# Fitting a nanobody to a STAS protein

Arginine and lysine pose a double problem for a binder: their tips carry positive charge, while their long stems are greasy. Both mingle with hydrophobic residues at a largely helical site on our target, the sulfate transporter/antisigma-factor antagonist STAS from Pseudomonadota.

Target sequence: MAENKILHAVHDGVHVLRLLGDMRYPLSPSLDHFLQRLFSEVTPQGFVVDLTDTRSIDSTNLGLLVRIAKLMQRRGQPRVTIISNREEINEVLTCLGFDKVFNIVAHGGGEPLAGKALALEEANDVAMLDTLLKAHQTLMNLNEQNKDLFRDVVAMLEKEQADKSSAPNA

Starting nanobody: QVQLQESGGGLVQAGGSLRLSCAASGTTSHFEYMGWYRQAPGKERELVAGIEDFGAAYYADSVKSRFTISRDNAKNTVYLQMNSLKPEDTAVYYCAAEDDGFPDDDYWGQGTQVTVSS

Here is the predicted structure of the unmutated complex.
């Protein structure tokens, strides 16, 4: 698998996202817009995030995974399952406290579903900054340890957002 | 200190309409989620409708098609339009909100009474 992408499939009301390759913040608008559309149209009966083909994942996309958990919880739906069997990925998940939020398993118990790639979305600087900030705020507020870990990054992103929102005219 | 204030409750005849409002104060940030819940005497509190900051709304089966939730993110205000009211809609209606925290960050209003007479 040479391409970085996110595949979506549905089986019996359970939605599956497969994250392939390196999940870096330029992919986050695609994931964010997909989640907003999905949860505007349906209430998933279950949700699975498959990381078994993920080489790396940054904090922005990790924050969006936590948003899936919050969206499902508010609707009274089952806990989100993460499938992850790579040591490097599991260390990141555990460090951030994902084991307290997600049901993390090593294998999905079946063959991967055929899925469709998410539509690629680009974001201007303001929209990207908003996505970055919201994702990091979500991670920061997940637990007390994360609050210390992300405090300085969130403060810097908040300042940058305020500066761009107030950009003076020439 | 976040405060939620409901308004718009009252007495209405069956088939009538009411519009509830809930305004949040004490913060400059928006909430990721705002929702309406209700509790009739002797019953447990139940979800009526919820809405995400990106506009996704969802409803209890008992109120689908009759109630509409909406929000104004700039004012941190959520609304519940209640049409075709029935006596079984009689309850205290509560506004709730959730910011970007997890899991211990629900905020609740004091509630507003809705009474639907036959």
């Amino acid at each position: 698998m040479a391409e970085n992408k996110i595949l979506h499939a549905v089986h019996d009301g359970v939605h599956v996202l497969r994250l392939l390759g390196d999940m870096r913040y330029p992919l986050s608008p695609s994931l964010d817009h997909f989640l907003q559309r999905l949860f505007s149209e349906v209430t998933p009966q279950g949700f699975v995030v498959d990381l078994t083909d993920t080489r790396s994942i940054d904090s922005t996309n990790l924050g969006l995974l936590v948003r899936i958990a919050k969206l499902m919880q508010r609707r009274g739906q089952p806990r989100v399952t993460i499938i992850s069997n790579r040591e490097e990925i599991n260390e990141v998940l555990t460090c951030l406290g994902f084991d307290k939020v997600f049901n993390i398993v090593a294998h999905g118990g079946g063959e991967p579903l055929a899925g469709k790639a998410l539509a690629l979305e680009e974001a201007n600087d303001v929209a990207m900054l908003d996505t970055l900030l919201k994702a990091h705020q979500t991670l920061m507020n997940l637990n007390e340890q994360n609050k210390d870990l992300f405090r300085d990054v969130v403060a810097m992103l908040e300042k940058e957002q305020a500066d761009k929102s107030s950009a003076p005219n020439a | 200190q976040v405060q939620l204030q409901e308004s718009g409750g009252g007495l209405v005849q069956a088939g009538g309409s009411l519009r509830l409002s809930c305004a949040a104060s004490g913060t400059t940030s928006h909430f990721e989620y705002m929702g309406w819940y209700r509790q009739a005497p002797g019953k447990e509190r139940e979800l009526v409708a919820g809405i995400e900051d990106f506009g996704a709304a969802y409803y209890a089966d008992s109120v689908k098609s009759r109630f509409t939730i909406s929000r104004d993110n700039a004012k941190n205000t959520v609304y519940l339009q209640m049409n075709s009211l029935k006596p079984e809609d009689t309850a205290v209606y509560y506004c709730a909100a959730e910011d970007d925290g997890f899991p211990d960050d629900d905020y609740w209003g004091q509630g507003t009474q809705v009474t639907v007479s036959s």

All structures and outcomes here come from comparing computer-predicted interfaces, not from measurements. Residues are numbered sequentially along each chain, without an antibody scheme.

The starting binder's Glu32, Glu52 and Glu98, one from each binding loop (CDR1, CDR2 and CDR3), form salt bridges with target Arg74. Each candidate is built from and compared with the parent sequence, the best design so far.

## E52A and F102V

Q: What happens when side chains shrink in CDR2 and CDR3?

A: Computed binding goes down sharply. In the parent, Glu52 pairs with target Arg74 and Arg75, while Phe102 rests against target Lys70, Gln73, Val101 and Leu142. Losing either charge or ring could matter, but the candidate has no reliable pose to inspect.

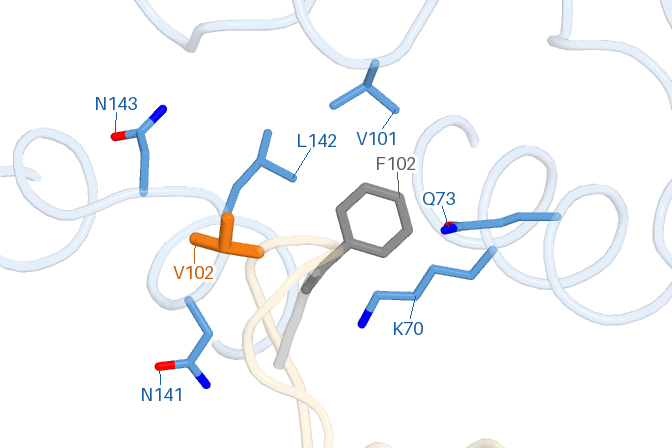
F102V near target Lys70, Val101 and Leu142, with the old side chain gray, the new one orange and target residues blue. The close-ups each come from a single predicted structure, whose polar contacts are dashed; some don't hold up in repeat predictions, and the text doesn't count them.

## D53Q and Y58W

Q: How does CDR2 fare with one less acid and a larger ring?

A: It comes out far behind in the prediction. Glutamine cannot reproduce Asp53's salt bridge to target Arg67, and tryptophan adds bulk where Tyr58 meets target Arg75. The new contacts are too uncertain to describe.

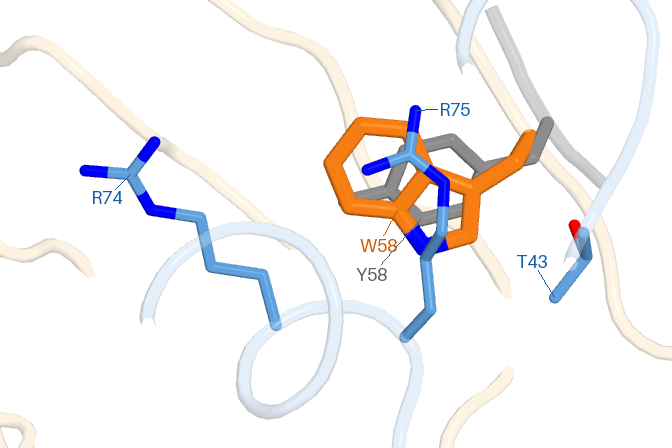
Y58W beside target Thr43, Arg74 and Arg75.

## E52N and F102L

Q: Can an amide and a leucine replace the acid and the ring?

A: The pair is expected to hurt badly. Asparagine lacks Glu52's charge for the target arginines, and leucine lacks Phe102's flat face. With no trustworthy pose, both explanations remain inferences.

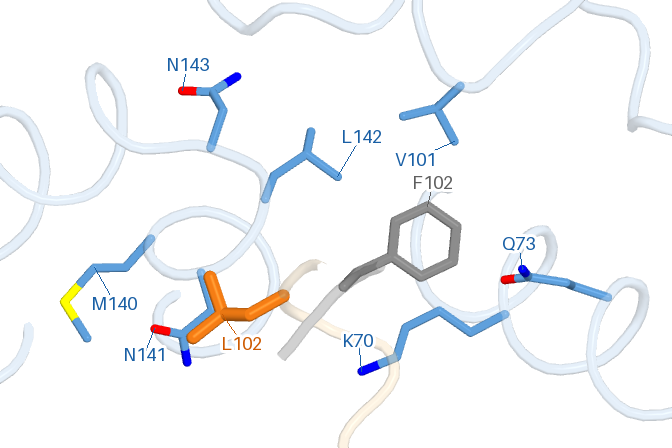
F102L laid onto the parent's pose, near target Lys70, Val101 and Leu142.

## H30N and D100R

Q: What about a CDR1 amide plus a charge reversal in CDR3?

A: The modelled interface improves, and both substitutions enter the parent sequence. Asp100 hydrogen-bonds to target Lys70 and Asn141; Arg100 lies along target Gln137 and binds Asn141 through its backbone. Asn30 drops His30's faint contact with target Lys134, and binder Phe54 gains packing against target Arg67. The added packing may explain the gain.

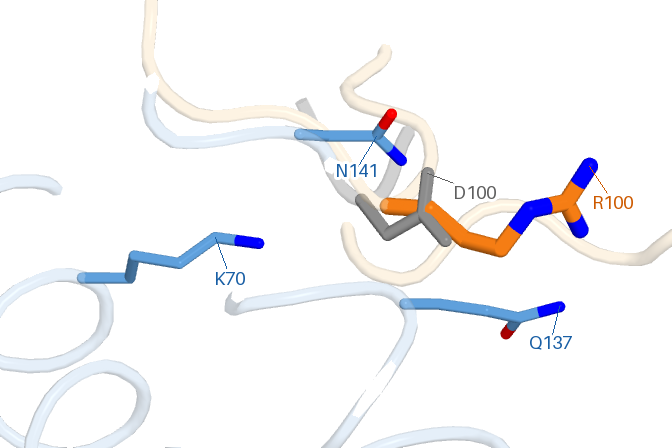
D100R among target Lys70, Gln137 and Asn141.

## A56N and F102Q

Q: What if two nonpolar side chains become amides?

A: This candidate is much less likely to bind, by the model. Asn56 keeps Ala56's contact with target Ser40 and adds a hydrogen bond to target Phe39's backbone. Gln102, however, only grazes target Asn141, suggesting that the lost ring packing outweighs the new bond.

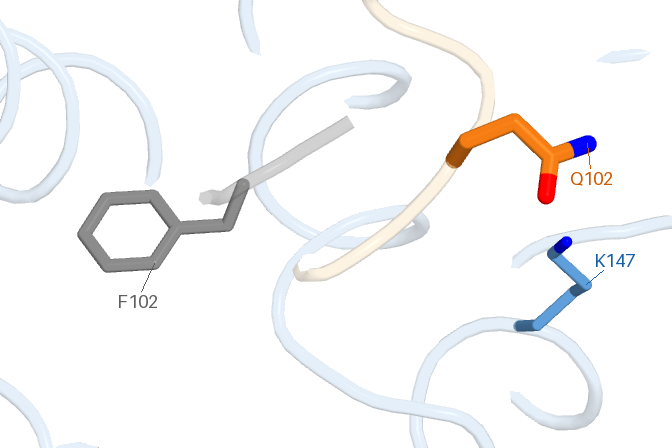
F102Q near target Lys147, with the old binder laid onto the new pose.

## E32D and Y58N

Q: How do a shorter CDR1 acid and a CDR2 amide compare?

A: Computed binding goes down. Glu32 reaches target Lys70 and Arg74, whereas Asp32 bridges only to Arg74. Asn58 gives up Tyr58's packing against target Arg74 and Arg75. Reduced reach may be costly at either position.

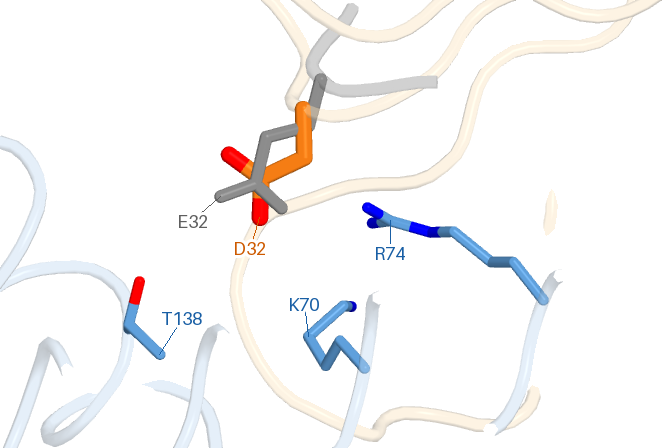
E32D with target Lys70, Arg74 and Thr138.

## F31L and R100G

Q: What follows from trimming a CDR1 ring and removing the new arginine?

A: The prediction is essentially level, so the parent stays. Neither Phe31 nor Leu31 holds a target contact. Gly100 loses the packing against target Gln137, but its backbone bonds to target Lys70 and Asn141. At target Arg74, binder Asp106 takes over from Glu32 and Glu52. Such rearrangements may compensate for the missing arginine.

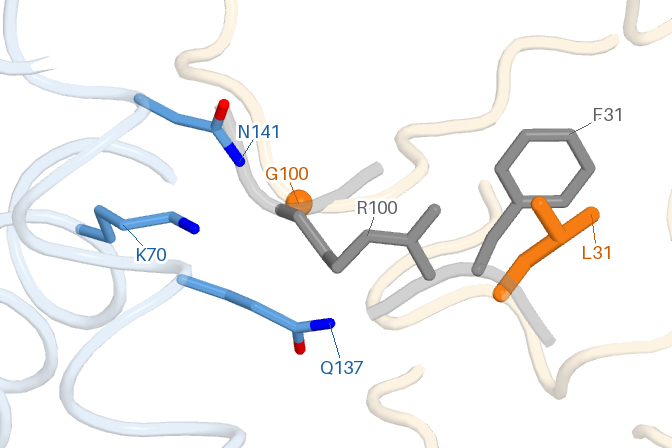
R100G and F31L, with target Lys70, Gln137 and Asn141.

## Y58D and G101S

Q: What do an extra CDR2 acid and a CDR3 serine bring?

A: The modelled interface deteriorates. Despite its complementary charge, Asp58 only brushes the target arginines that Tyr58 leans on. Ser101 loses Gly101's backbone hydrogen bond to target Lys70, and binder Arg100 ends up near the similarly charged target Arg67.

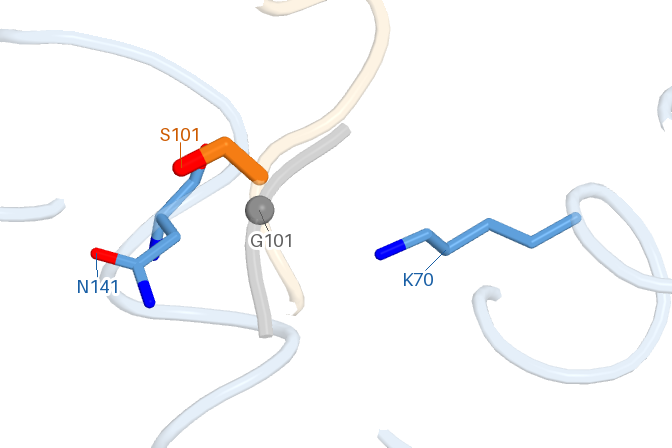
G101S beside target Lys70 and Asn141.

## A56Y and F102I

Q: Suppose CDR2 gains a ring while CDR3 gives one up?

A: Computed binding falls steeply. Tyr56 adds contacts with target Phe39 and Arg75, but binder Glu52 loses its salt bridge to Arg75. Ile102 offers a backbone hydrogen bond to target Asn141 in place of Phe102's broad packing, probably a poor exchange.

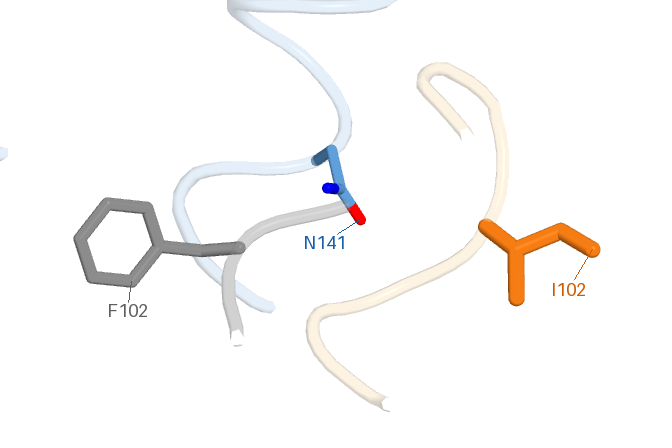
F102I near target Asn141, with the old binder laid onto the new pose.

## F54H and F102W

Q: Can other aromatic rings stand in for these phenylalanines?

A: The candidate lands far behind in the prediction. Trp102 still nestles against target Lys70, Val101 and Leu142. The more polar His54 only skims target Gln36, abandoning Phe54's contacts with target Arg67 and Leu71. Binder Glu32 and Glu52 also lose their bridges to target Arg74, though Asp106 gains one. Tryptophan's own effect remains unclear.

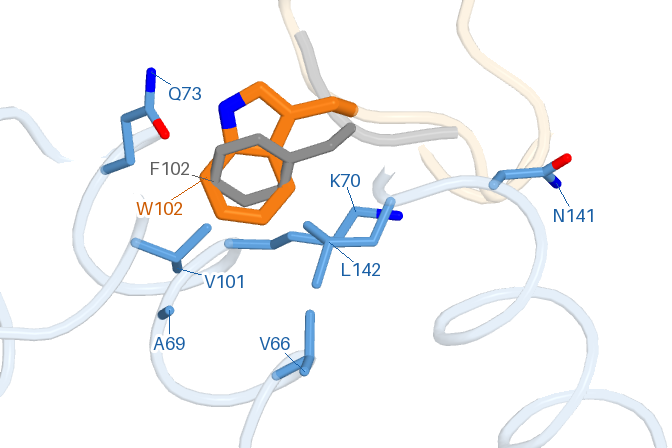
F102W among target Val66, Ala69, Lys70, Val101 and Leu142.

## A56H and E98W

Q: How do added rings in CDR2 and CDR3 fare?

A: They are expected to hurt greatly. Trp98 removes an acid that pairs with target Arg74, and His56 adds bulk where Ala56 touches target Ser40. No dependable pose emerges to separate these effects.

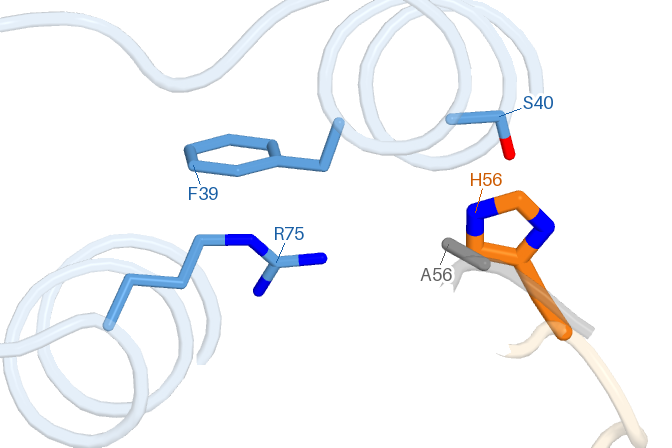
A56H near target Phe39, Ser40 and Arg75.

## A56G and Y58H

Q: What if two nearby CDR2 residues get smaller?

A: Computed binding goes up, and both substitutions carry forward. Gly56 touches target Ser40 more lightly than alanine does, and His58 keeps target Arg75 while releasing Arg74. Binder Glu32 and Glu52 gain packing against Arg74 and Arg75, respectively, so the smaller residues may let these acids settle closer.

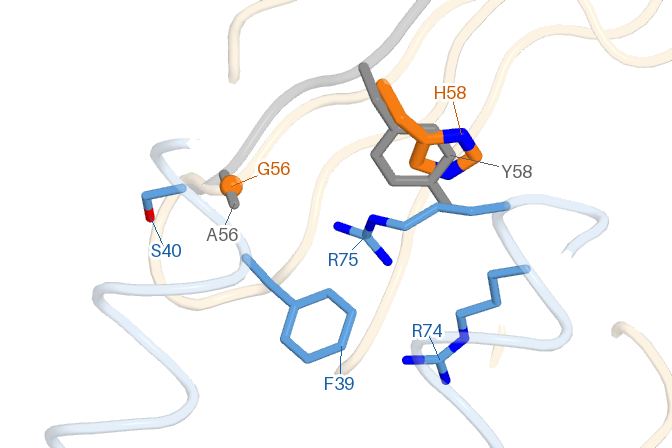
Y58H and A56G with target Phe39, Ser40, Arg74 and Arg75.

## F54I and R100W

Q: What comes of a branched CDR2 residue and a CDR3 tryptophan?

A: The modelled interface deteriorates severely. Ile54 retains target Gln36 and Arg67 but loses Phe54's hydrophobic partners, target Phe39 and Leu71. Trp100 keeps arginine's packing against target Lys134 and Gln137 and adds Arg67, making position 54 the likelier cause.

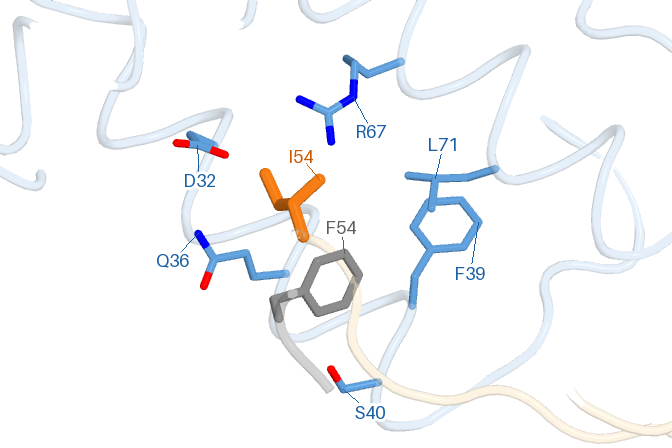
F54I among target Gln36, Phe39, Arg67 and Leu71.

## D99G and P103I

Q: What happens when CDR3 gains a glycine and trades away its proline?

A: This candidate comes out ahead in the prediction and becomes the parent sequence. Asp99 has no stable target partner, whereas Gly99's backbone bonds to target Arg74. Pro103 hardly reaches target Gln73; Ile103 lies against target Asn141, Asn143, Glu144 and Lys147.

Binder Phe102 and Ile103 both form backbone-to-backbone hydrogen bonds with Asn141, although Glu32 loses its bridge to target Lys70. Unlike proline, isoleucine has a backbone NH to donate, and a freer loop may fit better.

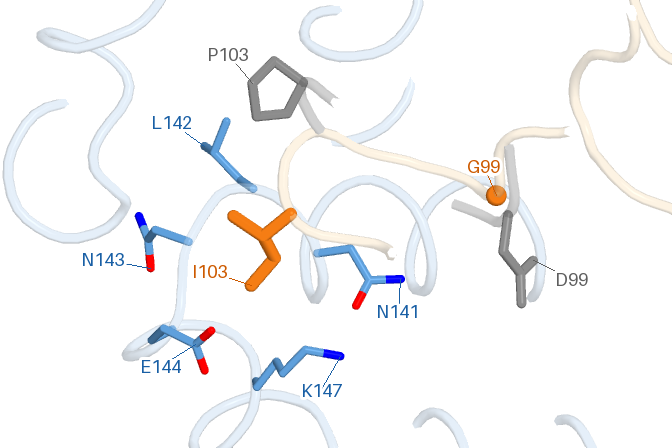
P103I and D99G with target Asn141, Asn143, Glu144 and Lys147, the old binder laid onto the new pose.

## G55R and F102I

Q: How does a CDR2 arginine combine with another CDR3 isoleucine?

A: By the model, binding becomes far less likely. The parent's Phe102 sits against target Val66, Ala69, Lys70, Val101 and Leu142, a surface isoleucine may not cover. Arg55 adds bulk and charge where glycine just reaches target Ser40. The candidate's placement is unresolved.

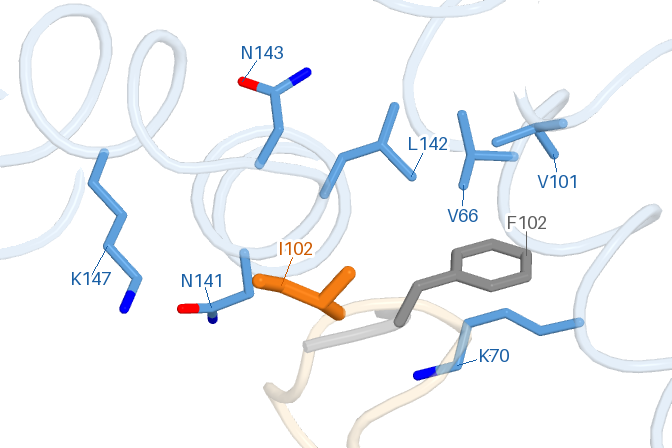
F102I near target Val66, Lys70, Val101 and Leu142.

## The resulting design

The best design carries H30N, A56G, Y58H, D99G, D100R and P103I. Its predicted binding is far better than the start's, and its interface is confidently modelled.

Final sequence: QVQLQESGGGLVQAGGSLRLSCAASGTTSNFEYMGWYRQAPGKERELVAGIEDFGGAHYADSVKSRFTISRDNAKNTVYLQMNSLKPEDTAVYYCAAEGRGFIDDDYWGQGTQVTVSS

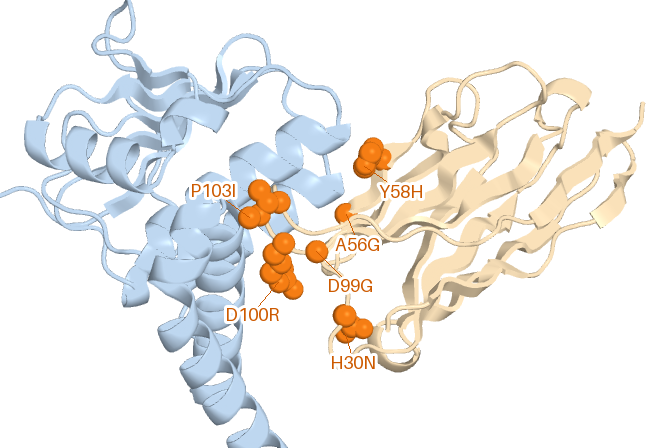
The final complex, with the target pale blue, the binder pale orange and changed side chains as orange spheres.

## What this target wants

The predictions favor phenylalanine at binder positions 54 and 102, one against target Phe39 and Leu71, the other against target Val101 and Leu142. Every candidate replacing either falls far behind, although substitutions always come in pairs, so none is tested alone.

They also favor acids at binder positions 32, 52, 53 and 98, facing target Arg67, Arg74 and Arg75. Charge alone seems insufficient: binder position 58 fares better with histidine or tyrosine than with aspartate, and position 100 accepts arginine or glycine.

In CDR3, the modelled fit favors glycines at 99 and 101 for backbone hydrogen bonds, and isoleucine at 103 against the target stretch from Asn141 to Lys147. The predictions argue against enlarging binder position 56, neutralizing or shortening the bridging acids, and trading the phenylalanines' packing for an isolated hydrogen bond.